# Fitting a minibinder to a Lysinibacillus aconitate hydratase

This site on aconitate hydratase from Lysinibacillus poses a problem of mixed chemistry. A binder must cover aromatic rings and small side chains while also accommodating an acidic loop and a helix bearing arginine and histidine. Burying nonpolar surface is generally favorable, but polar groups that lose their water need new partners.

Target sequence: MLNPEQRRLFHKFLILEMAVQSLQRDVSVIENLKMSKVYLPILDKLLKDISHDYYDSKRLLAKEKIRLFKVEKIDEYFSDVQVATAGDDVVLRYANTALKTQVEKLLISHQNKNQALECELPRKS

Starting minibinder, 66 residues: SFKEIAKEIQENDDEEEAIKKLQEFIKSLGVDMPKEQARLYVKSAKKYPDEPDMFINALKNFLEMQ

Structure prediction before any mutation:
Amino acid sequence: MLNPEQRRLFHKFLILEMAVQSLQRDVSVIENLKMSKVYLPILDKLLKDISHDYYDSKRLLAKEKIRLFKVEKIDEYFSDVQVATAGDDVVLRYANTALKTQVEKLLISHQNKNQALECELPRKS
Amino acid sequence: SFKEIAKEIQENDDEEEAIKKLQEFIKSLGVDMPKEQARLYVKSAKKYPDEPDMFINALKNFLEMQ
């Protein structure tokens, strides 16, 4: 069983992993477009920031001996996520719409944060 | 309770009324759920009428993610 704090940490990690995977696919698509020079720096920055948080969350889960084993889409409404723990493995059921909404919120939040930081930080170039 | 809202949604033949009841329940817990997201939860609950725990566990995880 995961305790409430472990569950919160795992939810965050899962959303970060899904965001990294989504951004990696978007980069692959955008690389082939005429306007790629405009969009790629934005996506690369976002991917770096999300990846940092993703690996940090993965490290924190590893300290708790918690690891994502498998994500299985059940149907259009649900996905099951198999989680390896120090004890028994657990299966967490998520609504697909909840996962999508949280990934979108995460990406929007990081985009807004990056805009604020650019306004406040000095630039050398 | 979660069991009561699952039963109300599954037994309600009016999808729009079920959506409203789910949104009111989630709002009473301090969270806003968009209408189209609530529609998907209602449809999912009706798809699995003999397994209300699928809907309930997913809804609890949604709340934890907020």

The binder's helix 3 lies against target Y77, F78, A95 and T97 and reaches the acidic loop at target D75 and E76. Its helix 4 runs from target F78 and the R93–A95 strand to target R7, H11 and Q102.

All structures and binding effects described here are predicted by computation, and none is measured. Mutations are always in the binder, and each mutant is built on the current lead, initially the starting design.

## Helix 4 beside the target's arginine and histidine

Problem: Can the F55Y+N61H mutant out-bind the current lead?

Solution: No, it is predicted to tie, so neither mutation is kept. Binder Y55 rests against target F78, which F55 only grazes. Binder H61 gives up the hydrogen bond to target R7, keeps the one to the target R93 backbone, and adds packing on target L92 and Y94. Gains and losses may cancel, though the effects of the mutations cannot be separated.

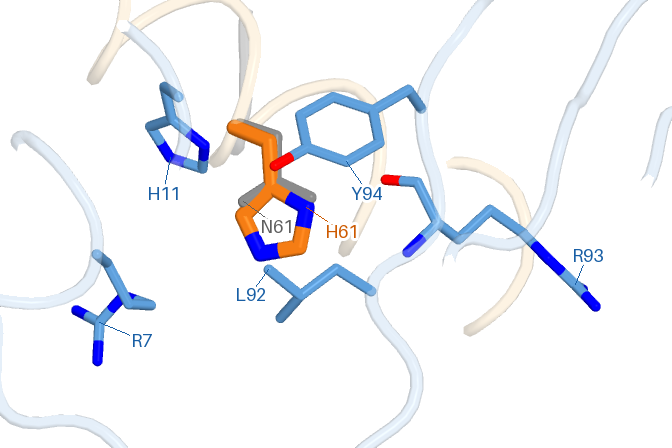
Binder N61H with target R7, H11, L92, R93 and Y94, showing the old side chain in gray, the new one in orange and target residues in blue. The close-ups each come from a single predicted structure, whose polar contacts are dashed; the text goes by what most predictions agree on, which may be fewer bonds.

Problem: Would E64Q be preferred over the current lead for engaging the target?

Solution: No, the lead is predicted to bind far better. Binder E64 forms a salt bridge with target R7 and a hydrogen bond to target H11. Glutamine has a similar shape without the charge, and the mutant cannot be placed reliably on the target.

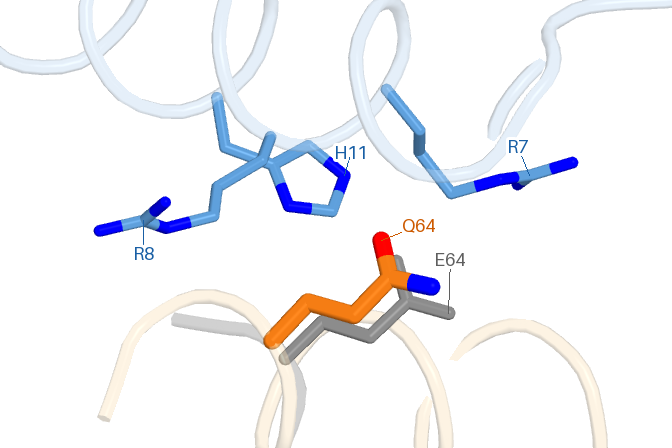
Binder E64Q with target R7, R8 and H11.

Problem: How should E64K be ranked against the current lead?

Solution: Far below it in predicted binding, with no trustworthy bound structure. Lysine puts a positive charge where glutamate pairs with target R7, so repulsion plausibly contributes.

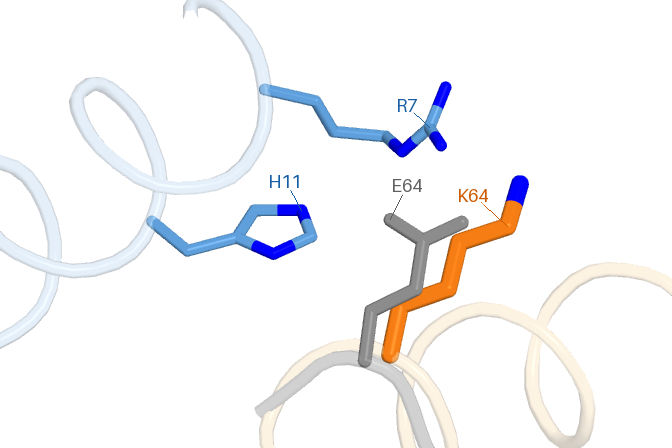
Binder E64K beside target R7 and H11.

## Helix 3 and the acidic loop

Problem: Is L40S tolerated without loss of affinity?

Solution: No, predicted affinity drops sharply. Binder L40 packs against target T97, and serine is probably too short and polar to cover that surface. The mutant's own binding geometry is uncertain.

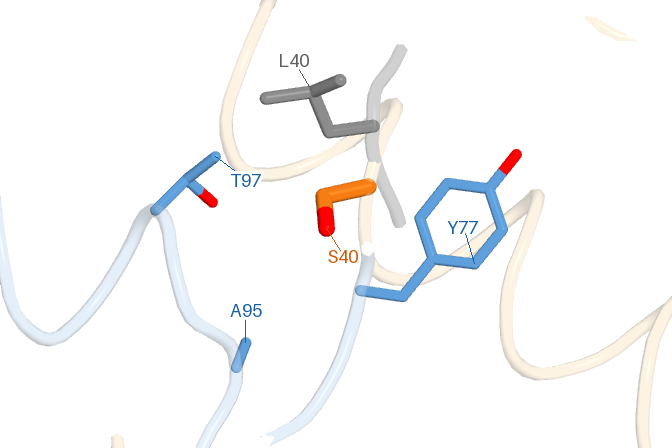
Binder L40S with target Y77, A95 and T97.

Problem: Following K47H, how does the binder compare with the current lead?

Solution: It is predicted to bind worse. Histidine still lies against target Y77 but loses lysine's salt bridges to target D75 and E76. Being shorter and mostly neutral, it seems a poorer partner for this acidic loop.

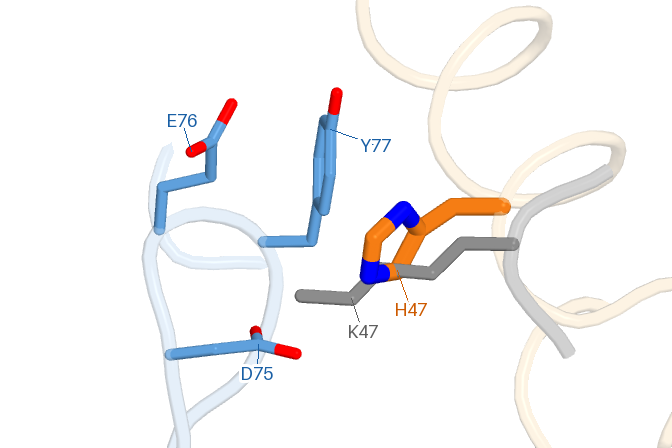
Binder K47H with target D75, E76 and Y77.

Problem: Can Y41E+Y48E out-bind the current lead?

Solution: No, its computed binding falls short. Binder E41 touches target F78 in place of A95 and T97. Binder E48 gains a salt bridge to target R93 but loses tyrosine's hydrogen bond to target D75 and its packing on target D75 and F78. The new ion pair apparently does not repay the loss of the rings, though either mutation could be responsible.

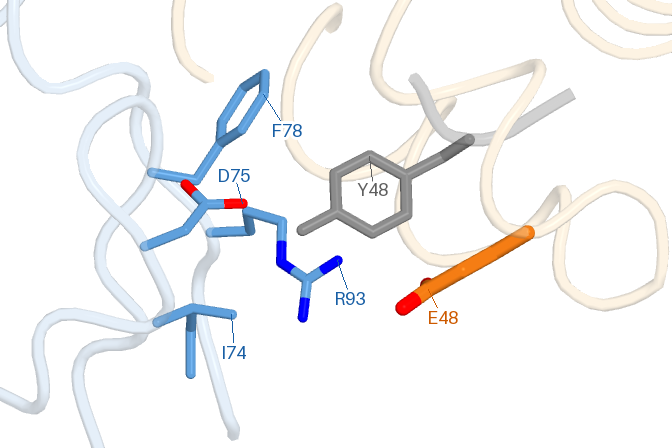
Binder Y48E with target I74, D75, F78 and R93.

Problem: Would K47Y+A58G be preferred over the current lead?

Solution: No, the lead is expected to bind far better, and the mutant yields no dependable complex. Tyrosine cannot reproduce the salt bridges of binder K47. Glycine removes the methyl group that binder A58 sets against target F78 and A95, and may also loosen helix 4. Either mutation, or both, could cause the drop.

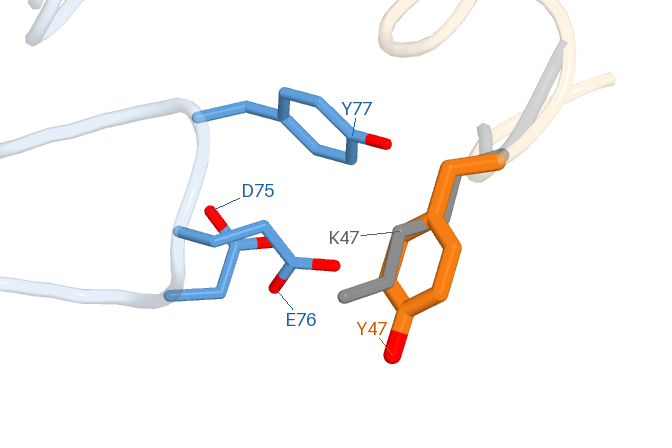
Binder K47Y, laid onto the lead's pose, with target D75, E76 and Y77.

## The binding face of helix 4

Problem: Where should E64N rank against the current lead?

Solution: About level in predicted binding, so the lead stays. Binder N64 loses the salt bridge to target R7 but still hydrogen-bonds to target H11 and now packs against it. Helix 3 meanwhile trades contact with target T97 for added contact with target Y77 and F78. A negative charge at binder position 64 therefore appears dispensable, although the contacts do not explain why glutamine fares so much worse.

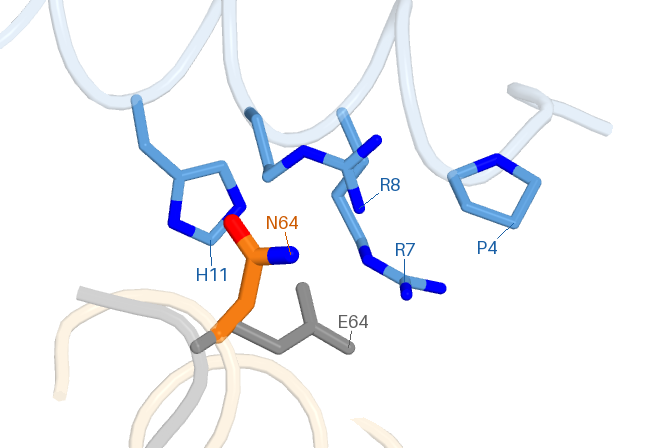
Binder E64N with target P4, R7, R8 and H11.

Problem: Is A58D tolerated without loss of affinity?

Solution: No, the predicted loss is large, and no convincing bound arrangement emerges. Binder A58 fits against target F78 and A95, where aspartate would probably crowd its neighbors and bury a charge.

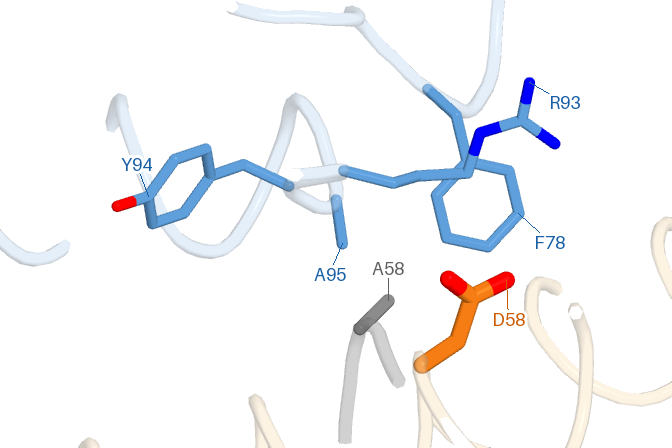
Binder A58D with target F78, R93, Y94 and A95.

Problem: Following E64R, how does binding compare with that of the current lead?

Solution: It is computed to be far worse, with no reliable placement. Arginine is a versatile hydrogen-bond donor, but like lysine it is long and positive, and likely ill suited to facing target R7.

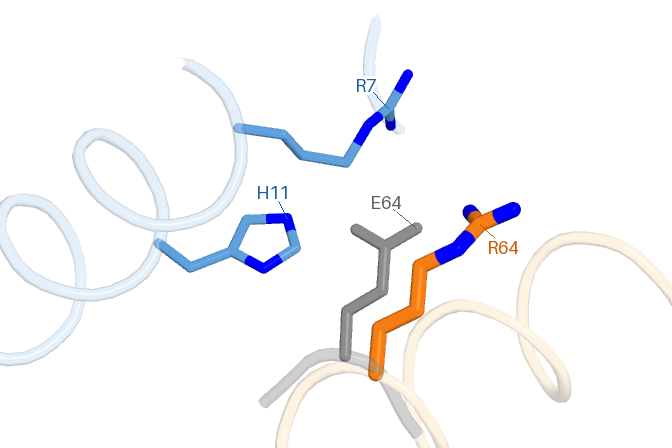
Binder E64R beside target R7 and H11.

## Around the edges of the interface

Problem: Can L40M+N57D out-bind the current lead?

Solution: Yes, it is predicted to, and it becomes the lead. Binder M40 keeps leucine's contact with target T97 and also reaches target Y77, as suits a long, flexible, nonpolar side chain. Binder D57, like N57, only brushes target R93, though their opposite charges may attract. Neither mutation can be credited alone.

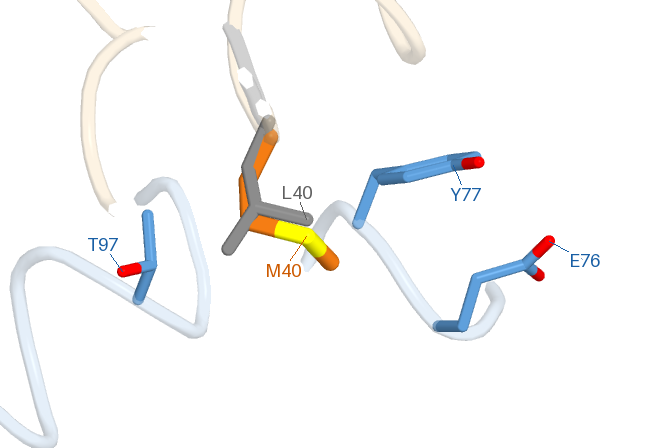
Binder L40M with target E76, Y77 and T97.

Problem: Would Q66N be preferred over the current lead?

Solution: No, the lead is predicted to bind better. Binder N66 hydrogen-bonds to target Q102 and K105, which Q66 scarcely contacts, but binder Y41 parts from target T97 and binder F62 from target A98. Hydrogen bonds at a chain end compete with water and may be worth less than that packing.

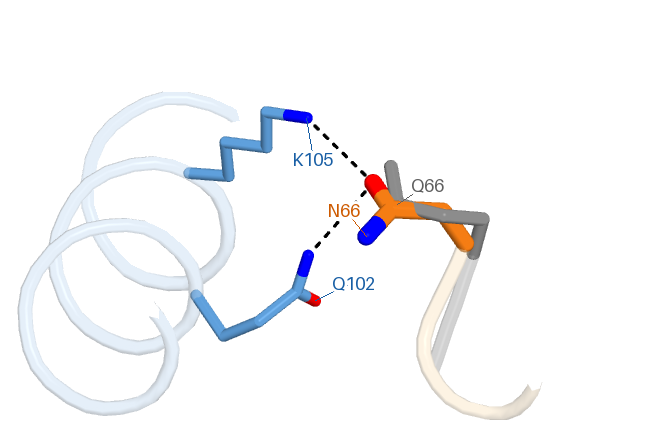
Binder Q66N with target Q102 and K105.

## Helix 4 between the target's helix and strand

Problem: How should E64H be ranked against the current lead?

Solution: Far below it in modelled binding, and without a credible docked structure. A bulky ring may fit poorly where glutamate meets target R7 and H11.

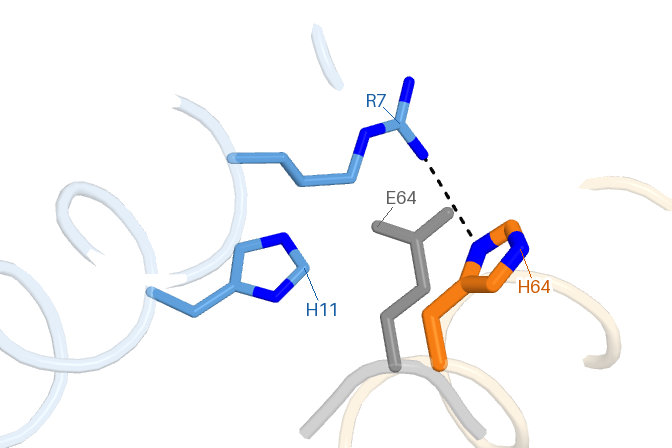
Binder E64H beside target R7 and H11.

Problem: Is F55W+N61W tolerated without loss of affinity?

Solution: No, much of the predicted affinity is lost. Binder W55 still only skims target F78. Binder W61 spreads over target R7, H11, L92 and Y94 but loses the hydrogen bonds to target R7 and the R93 backbone, while some packing on target A95 and T97 disappears. The added bulk may displace the binder, though neither tryptophan is tested alone.

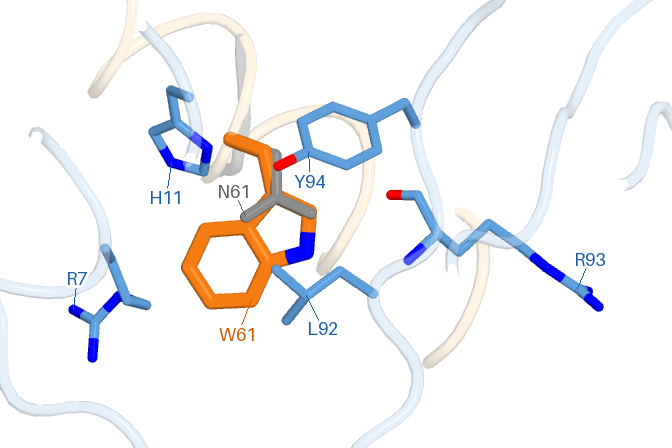
Binder N61W with target R7, H11, L92, R93 and Y94.

Problem: Following N61T, how does the binder compare with the current lead?

Solution: It is predicted to bind far better and takes over as lead. Binder T61 retains the packing on target H11 and Y94 and the hydrogen bond to the target R93 backbone, losing the bond to target R7. Compact threonine, with both a hydroxyl and a methyl group, may suit this partly polar spot, but no new contact explains so large a gain.

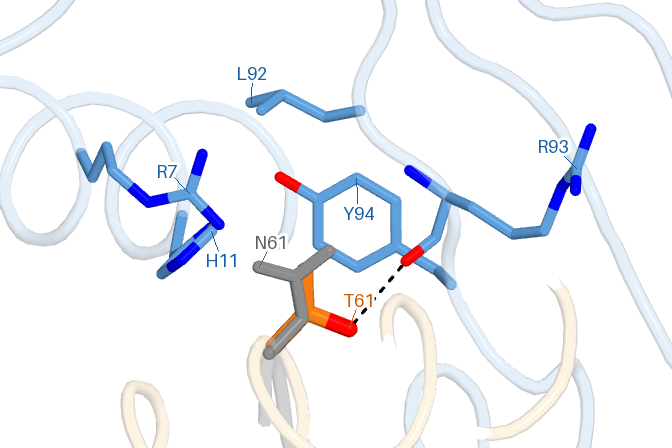
Binder N61T with target R7, H11, L92, R93 and Y94.

## Helix 3 over the aromatic pair

Problem: Can S44G out-bind the current lead?

Solution: Yes, its predicted binding is better, and the mutation is kept. Binder S44 presses on target Y77 and F78, whereas glycine hardly meets them, and binder M54 now reaches target I74. Removing the side chain may let the surfaces settle together or avoid burying a hydroxyl.

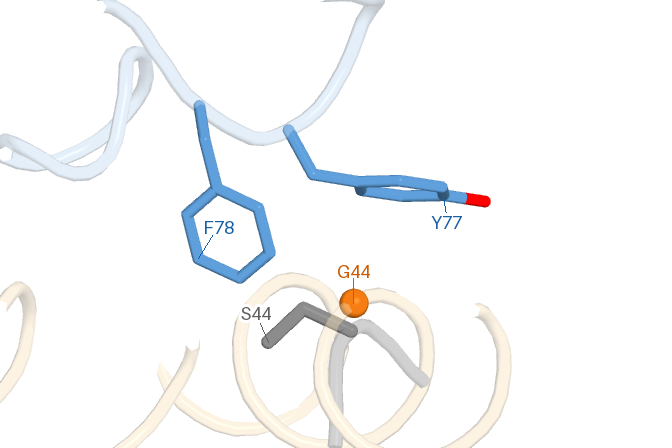
Binder S44G with target Y77 and F78.

## The whole interface

The best design carries L40M+S44G+N57D+N61T. It has a confidently modelled interface and is predicted to bind far better than the start.

Final sequence: SFKEIAKEIQENDDEEEAIKKLQEFIKSLGVDMPKEQARMYVKGAKKYPDEPDMFIDALKTFLEMQ

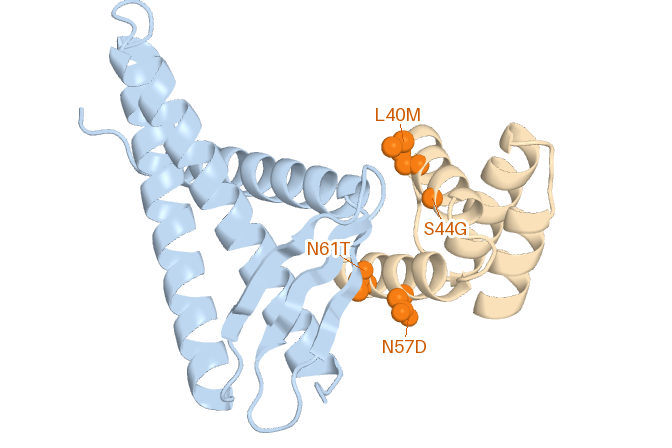
The final complex, with the target in pale blue, the binder in pale orange and side chains that differ from the start as orange spheres.

Along binder helix 3 and the following loop, the predictions favor a long nonpolar side chain at 40 (methionine, tested together with D57), glycine at 44, and lysine at 47 facing the acidic loop. They also prefer tyrosines at 41 and 48 to a pair of glutamates.

On binder helix 4, they favor a small nonpolar alanine at 58, threonine at 61 bonded to the target backbone, and glutamate or asparagine at 64 bonded to target H11. Binder M54, F62 and M65 supply nonpolar packing, though no mutant tests them.

The predictions disfavor serine at binder position 40, histidine at 47, aspartate at 58, paired tryptophans at 55 and 61, and asparagine at 66, along with glutamine, histidine or a positive side chain at 64. Overall, they favor compact residues against the target's aromatic rings, with nonpolar packing and matched polar partners around them.